Scientist: The target is a DUF35 domain-containing protein from Candidatus Thorarchaeota, possibly just one domain of it: MPGQTITSSKCNRCKRVIVPPRETCPYCGKSAGLMETLELPPRGVIQSHTTLRMPPEGFKAPLSMALVELEQGALILCLGSEQSSLPINIGDTVDIELDSQERFCFRVVS

The starting nanobody, numbered sequentially along its chain, is: QVQLQESGGGLVQAGGSLRLSCAASGSDDEPDFMGWYRQAPGKQREFVAISAFGLNFYAGSVKGRFTISRDNAKNTVYLQMNSLEPEDTAVYYCNVLLYGGLYWGQGTQVTVSA

Modelled complex:
């Protein structure tokens, strides 16, 4: 079930991976070298997470949110997928997809 | 060149209130999230509150007492802390997610006396 790849930019000076992709490195500023477009696998590792047991109207309870580290170290913020009921732990591997509102969502895979 | 500056910390009696502010500079872009963490002496840094996805998330220990809010025009996040307890004593850190990376402030001390 691979999701779409995640488009990013990599700065050839500082080697940081930027999400969403940019033409100029925000860390190095205007003196940065070229930015290389990079397609990352839609998969990462949970770095931190939190859960709302009683989320506002429009979300099913419980609603989880996680900071997920992608390949090459870029971080993204994801909502928990409705398809997963597994416990969420730091260090878990997750698959990433977009929801109907174009937000990143994660699902624990192991 | 993103820089975060916290302010609003201080000494307050139990039951009192403080409002923390964190101004982000050096970027024209809106962060993916803005939030607050805290670290008491000898303890690990812990989550307090985060504003993301148009939602506010809180640690259980502060829910109902603390309120996070954002002023996008000033690129500033706030933490209103009411009904403070001695256990809330910590250095409070602002953080943001921007450009696939985390940025942290230097911290502001909050001390709640009995």
């Amino acid at each position: 079930m691979p999701g779409q790849t995640i488009t990013s930019s990599k700065c050839n000076r500082c080697k940081r991976v930027i999400v969403p992709p940019r033409e100029t490195c925000p860390y190095c500023g205007k003196s940065a070298g070229l930015m290389e477009t990079l397609e990352l696998p839609p998969r990462g590792v949970i770095q931190s997470h939190t859960t709302l047991r009683m989320p506002p109207e429009g979300f099913k309870a419980p609603l989880s949110m996680a900071l997920v580290e992608l390949e090459q170290g870029a971080l993204i913020l994801c909502l928990g997928s409705e398809q997963s009921s597994l416990p969420i732990n730091i260090g878990d591997t997750v698959d990433i997809e977009l929801d109907s509102q174009e937000r990143f969502c994660f699902r624990v895979v192991s | 060149q993103v820089q975060l500056q916290e302010s609003g910390g201080g000494l307050v009696q139990a039951g009192g209130s403080l409002r923390l502010s964190c101004a982000a500079s050096g970027s024209d872009d809106e962060p993916d999230f803005m939030g607050w963490y805290r670290q008491a002496p000898g303890k690990q840094r812990e989550f307090v509150a985060i504003s993301a996805f148009g939602l506010n998330f809180y640690a259980g220990s502060v829910k109902g007492r603390f309120t996070i809010s954002r002023d996008n025009a000033k690129n500033t996040v706030y933490l209103q802390m009411n009904s403070l307890e001695p256990e809330d004593t910590a250095v409070y850190y602002c953080n943001v997610l921007l450009y696939g990376g985390l940025y942290w402030g230097q911290g502001t001390q909050v001390t709640v006396s009995a």

Where does it sit?

Colleague: On target strands bearing hydrophobic residues such as Leu52, Met65, Leu67, Leu75 and Leu77, and on loops carrying Val19, Arg22 and Tyr27. All structures and outcomes here come from prediction rather than measurement, so real binding may differ.

Scientist: What does Gly101Pro do? That CDR3 glycine only grazes target Tyr27.

Colleague: It is predicted to destabilize the complex greatly, leaving no reliable pose. Proline restricts the backbone, so the loop may need a shape that glycine allows.

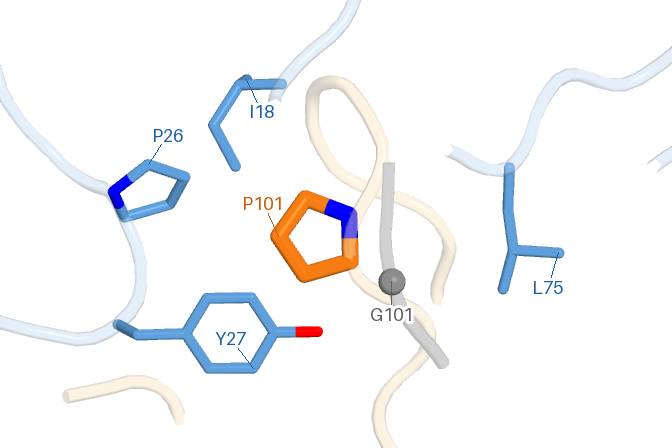
Gly101Pro near target Ile18, Pro26, Tyr27 and Leu75, with the old side chain gray, the new one orange and target residues blue. Here and below, any dashes link polar atoms that lie close in one sampled model; the description keeps to bonds found in a majority of the models.

Scientist: And Phe57Ile, in CDR2? The ring rests against target Thr50, Leu52 and Met65.

Colleague: The mutant scores level with the starting design, which remains the current lead. Isoleucine keeps Leu52 and Met65, and binder Leu55 also reaches Met65. A smaller hydrophobic group apparently suffices.

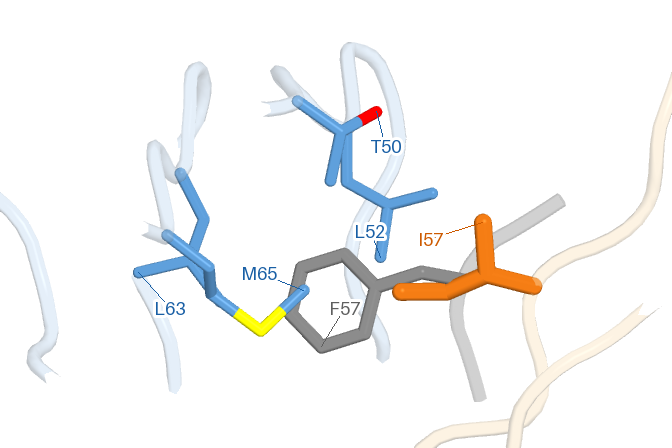
Phe57Ile with target Thr50, Leu52, Leu63 and Met65.

Scientist: In CDR3, Leu102 lies against target Leu67 and Leu75. What about Leu102Asp?

Colleague: That is predicted to diminish binding severely, and the binder cannot be placed with confidence. Burying a charge against two leucines is probably costly.

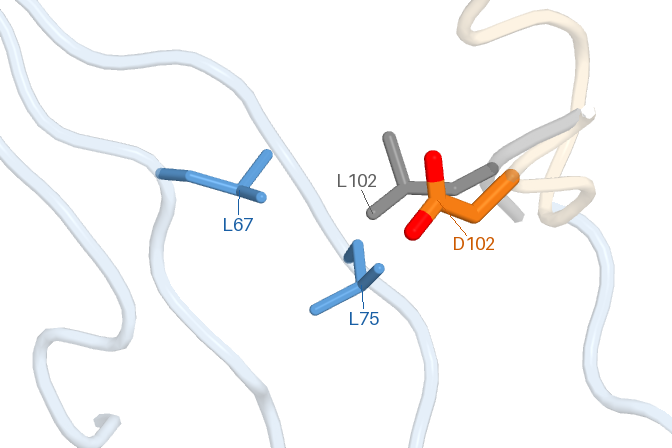
Leu102Asp, laid onto the earlier design's pose, with target Leu67 and Leu75.

Scientist: Asp29 in CDR1 forms a salt bridge with target Arg22. How does Asp29Trp fare?

Colleague: It scores far below the current lead. Tryptophan finds no lasting partner, and the pose shifts, rearranging CDR2's contacts. Losing the charge pair likely removes an anchor.

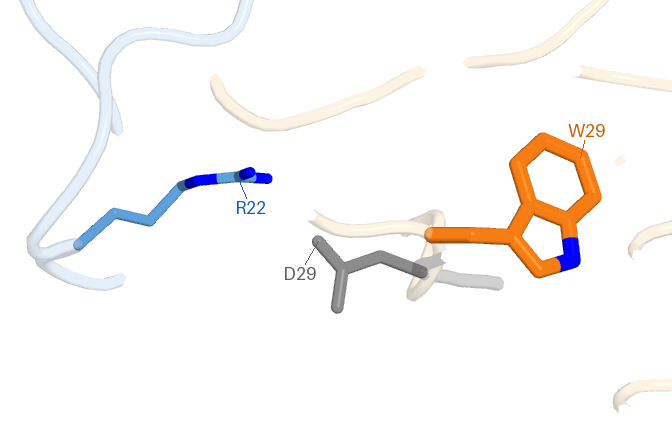
Asp29Trp with target Arg22.

Scientist: Tyr99Pro replaces a CDR3 ring that sits against target Ile18, Arg22 and Pro26. What happens?

Colleague: The edit is predicted to destabilize the complex substantially. Proline only brushes those residues, and binder Leu97 loses target Ile76 and Leu77. It seems too short to cover the patch and may distort the loop.

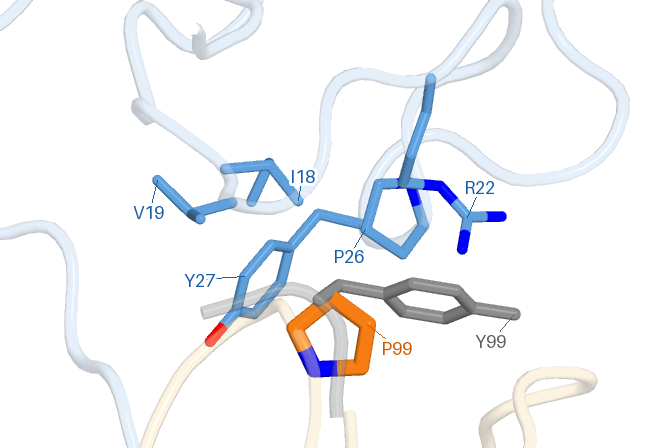
Tyr99Pro with target Ile18, Val19, Arg22, Pro26 and Tyr27.

Scientist: Suppose Leu102His puts a ring where leucine meets target Leu67 and Leu75?

Colleague: It scores well below the current lead, with no trustworthy pose. A flat, polar ring probably suits that greasy surface poorly.

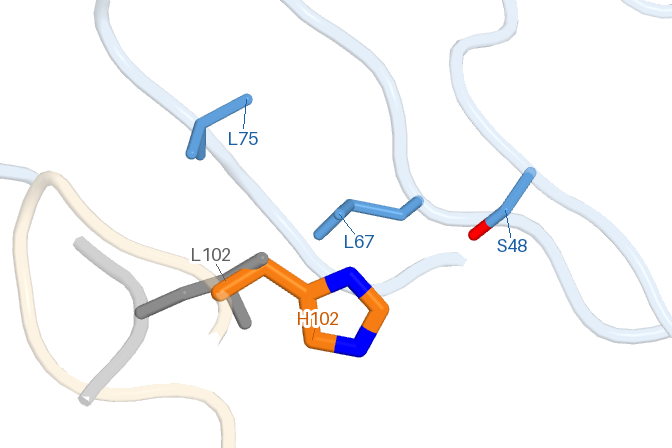
Leu102His with target Ser48, Leu67 and Leu75.

Scientist: What about Asn56Pro? This CDR2 asparagine hardly reaches target Leu52.

Colleague: It is predicted to boost binding and becomes the current lead. The proline only skims the target's own Pro56, but binder Asp29, Phe33 and Phe47 gain packing against target Arg22, Leu67 and Leu52, respectively. Binder Phe53 and Leu55 shed some contacts. Proline may stiffen CDR2 in a useful shape, an indirect effect.

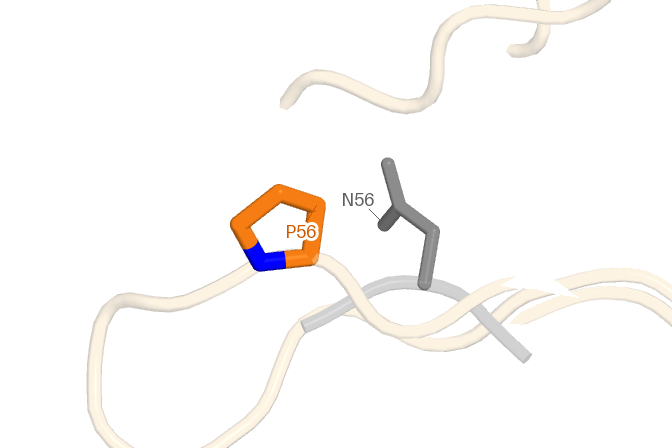
Asn56Pro, with no target residue close enough to be drawn.

Scientist: With that proline in place, Phe33 in CDR1 contacts target Leu67 and Leu77. What does Phe33Ser do?

Colleague: The mutant scores above the current lead and takes over, carrying both edits. Serine scarcely meets Leu77, while binder Leu97 picks up Leu67. Perhaps removing the ring lets CDR3 settle closer, though the contacts don't fully explain the gain.

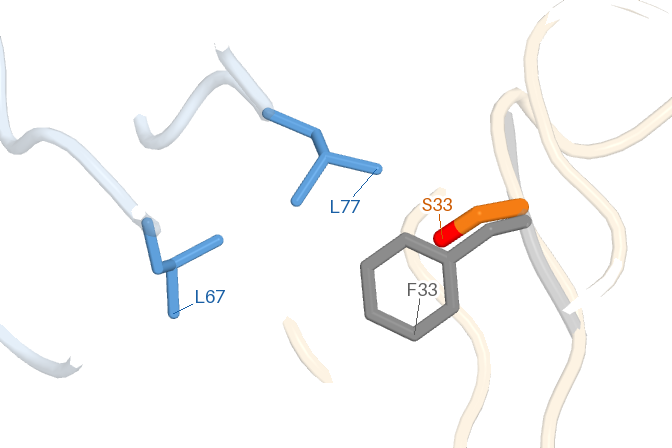
Phe33Ser with target Leu67 and Leu77.

Scientist: Asp29 now packs against target Arg22 as well as pairing with its charge. And Asp29Asn?

Colleague: It is predicted to diminish binding sharply. Asparagine still hydrogen-bonds to Arg22, but binder Leu97 loses target Leu75 and Ile76, and binder Gly100 loses its backbone bond to target Val19. Since asparagine is nearly aspartate's size, this and the tryptophan together point to the negative charge.

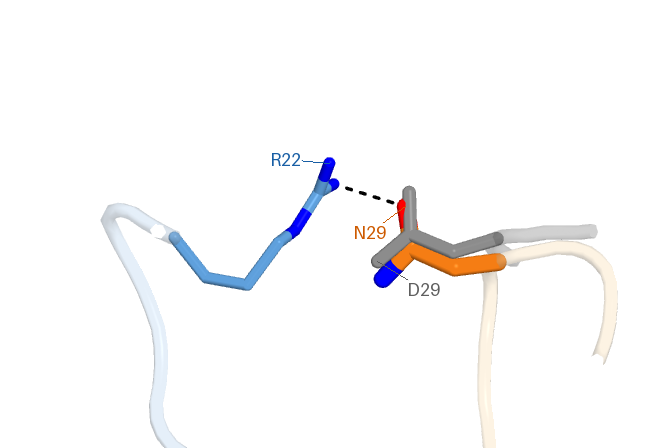
Asp29Asn with target Arg22.

Scientist: Binder Tyr103 leans on target Tyr27 and hydrogen-bonds to it. What comes of Tyr103Gln?

Colleague: Predicted binding is essentially unchanged, and the current lead keeps its tyrosine. Glutamine makes no persistent contact, while binder Gln1 comes against Tyr27. The tyrosine pairing looks dispensable, or at least replaceable.

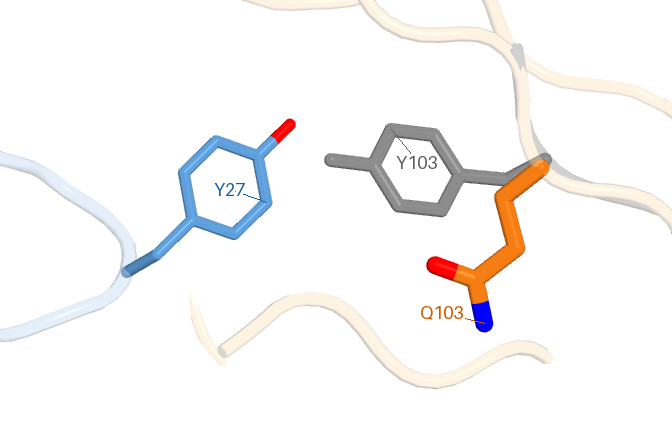
Tyr103Gln with target Tyr27.

Scientist: Tyr99Phe removes only the hydroxyl from the ring on target Ile18, Arg22 and Pro26. Does that register?

Colleague: It scores below the current lead. Phenylalanine keeps those contacts, adds target Pro20 and makes a backbone hydrogen bond to target Tyr27. However, binder Gly100 loses its bond to target Val19. The hydroxyl may help position the loop, although it has no evident bonding partner.

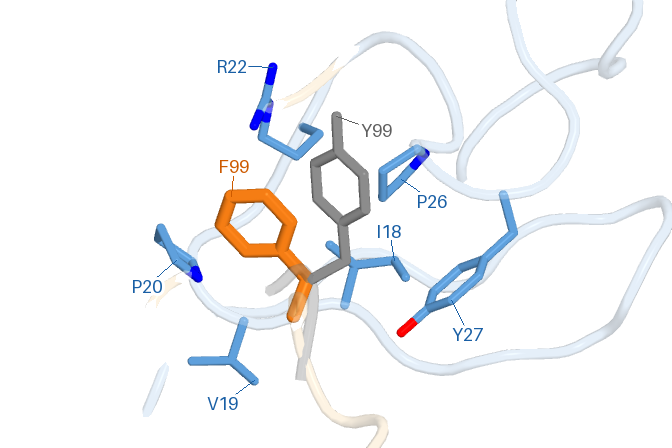
Tyr99Phe with target Ile18, Val19, Pro20, Arg22, Pro26 and Tyr27.

Scientist: Binder Gly100 makes backbone-to-backbone hydrogen bonds with target Val19 and Leu75. How does Gly100Trp do?

Colleague: A large loss of binding is predicted. Tryptophan lies against target Arg16, Pro26 and Tyr27, but both backbone bonds disappear. There is probably no room for its bulk where the main chains meet.

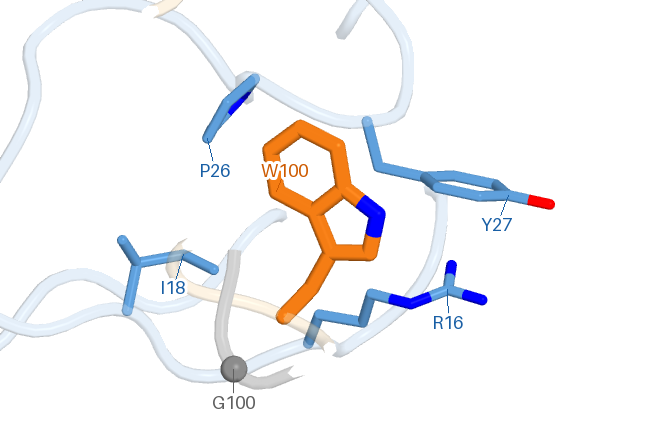
Gly100Trp, with the old binder laid onto the new pose, near target Arg16, Ile18, Pro26 and Tyr27.

Scientist: In the current lead, Leu102 packs against just Leu67 on the target. What about Leu102Val?

Colleague: That is predicted to destabilize the complex greatly. Valine touches both Leu67 and Leu75, yet the bond from binder Gly100 to target Val19 is lost. Hydrophobicity alone seems insufficient, and a shorter side chain that branches near the backbone may misalign the loop.

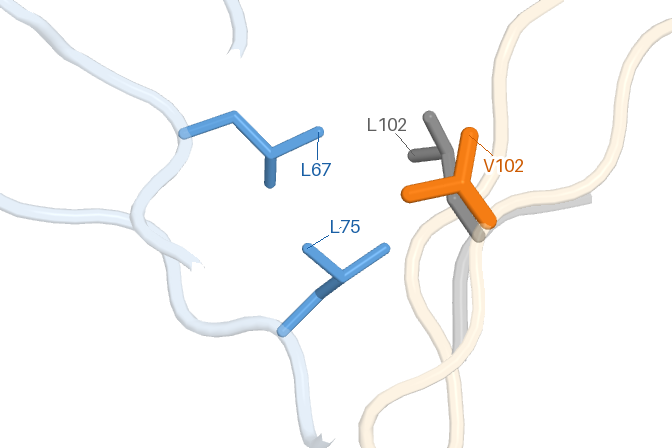
Leu102Val with target Leu67 and Leu75.

Scientist: And Tyr99Leu, putting an aliphatic group in place of the ring on target Ile18, Arg22 and Pro26?

Colleague: The mutant scores below the current lead. Like phenylalanine, leucine keeps those contacts and adds target Pro20, while binder Gly100 loses target Val19. Both edits also bring binder Leu98's backbone into a hydrogen bond with target Tyr27, suggesting a similar, less favorable loop position.

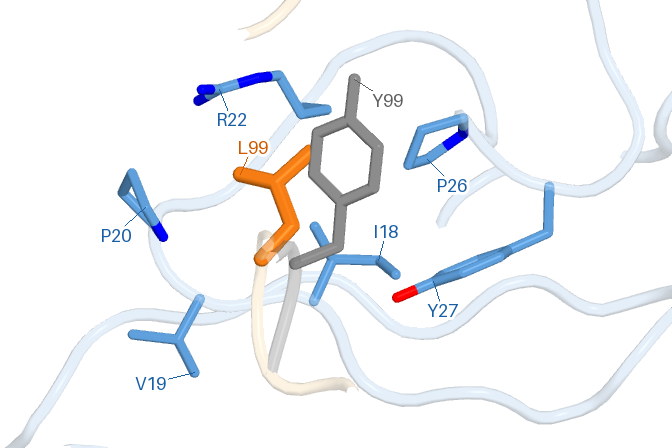
Tyr99Leu with target Ile18, Val19, Pro20, Arg22, Pro26 and Tyr27.

Scientist: Leu102Tyr enlarges the side chain facing target Leu67. What follows?

Colleague: It is predicted to diminish binding heavily. Tyrosine still meets Leu67, but binder Leu97 loses target Leu75, and both backbone bonds of binder Gly100 go. The ring may prop the loop away. Across the substitutions here, leucine's particular shape seems to matter along with its hydrophobicity.

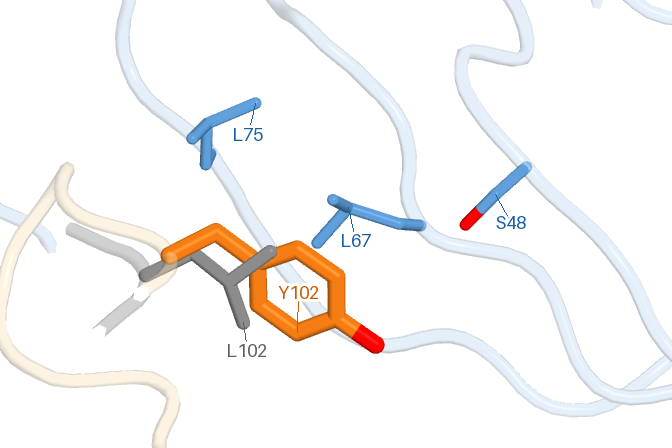
Leu102Tyr with target Ser48, Leu67 and Leu75.

Scientist: What does Gly100Val do at the glycine bonded to target Val19 and Leu75?

Colleague: It scores far below the current lead. Valine packs against target Tyr27 and bonds to it through its backbone, but the original bonds vanish. As with tryptophan, binder Leu97 loses target Ile76. Even a modest side chain appears incompatible with this close approach.

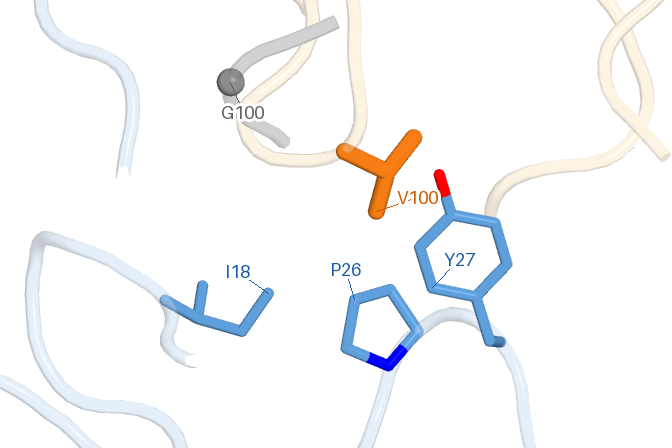
Gly100Val, with the old binder laid onto the new pose, near target Ile18, Pro26 and Tyr27.

Scientist: Phe53 in CDR2 spans target Leu77, Leu79 and Arg103. How about Phe53Leu?

Colleague: The edit is predicted to destabilize the complex. Leucine retains Leu79 and Arg103 but loses Leu77, so the ring's reach likely matters.

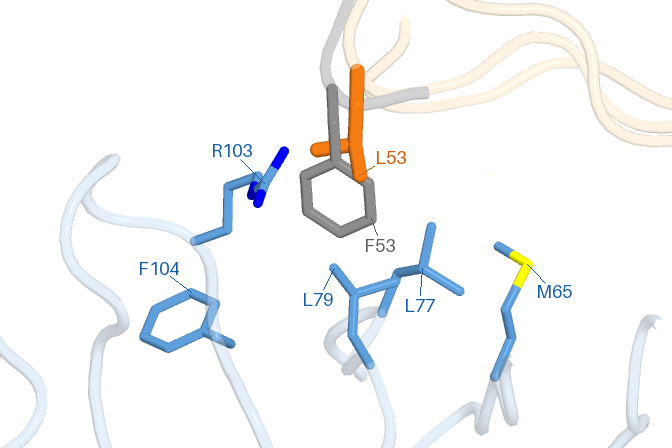
Phe53Leu with target Met65, Leu77, Leu79, Arg103 and Phe104.

Scientist: Which design comes out best overall?

Colleague: Phe33Ser/Asn56Pro, which scores far above the start and has a confidently predicted interface. Its sequence is: QVQLQESGGGLVQAGGSLRLSCAASGSDDEPDSMGWYRQAPGKQREFVAISAFGLPFYAGSVKGRFTISRDNAKNTVYLQMNSLEPEDTAVYYCNVLLYGGLYWGQGTQVTVSA

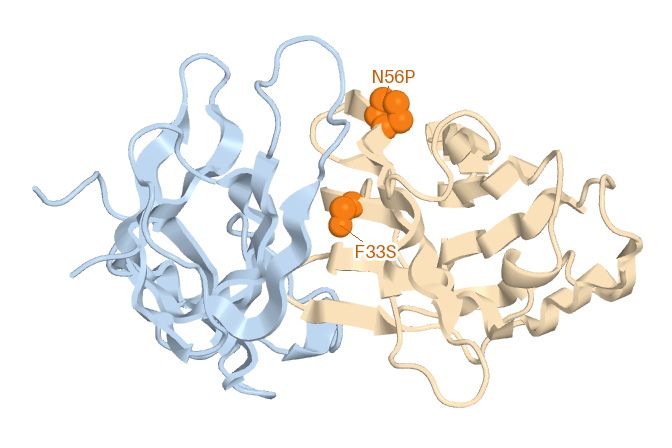
The whole final complex, with the target pale blue, the binder pale orange and side chains that differ from the start as orange spheres.

Scientist: So what does this target want from a binder?

Colleague: The predictions favor a closely fitted CDR3. Gly100 bonds to the backbone of target Val19 and Leu75, Tyr99 covers target Ile18, Arg22 and Pro26, and Leu102 meets target Leu67. Binder Leu97, never varied, spans target Leu67 and Leu75 through Leu77.

Elsewhere, they favor a negative charge at binder position 29 for target Arg22, an aromatic ring at 53, a small serine at 33 and proline at 56. Binder Phe47, Ile50, Leu55 and Phe57 cover the hydrophobic stretch from target Leu52 to Met65, and Lys63 bonds to target Met54's backbone. Binder positions 57 and 103 each tolerate the one substitution tried.

They argue against neutralizing binder position 29, adding a side chain at 100, putting proline at 99 or 101, or replacing Tyr99 or Leu102 even conservatively. Extra side-chain contacts don't appear to make up for losing Gly100's backbone bonds.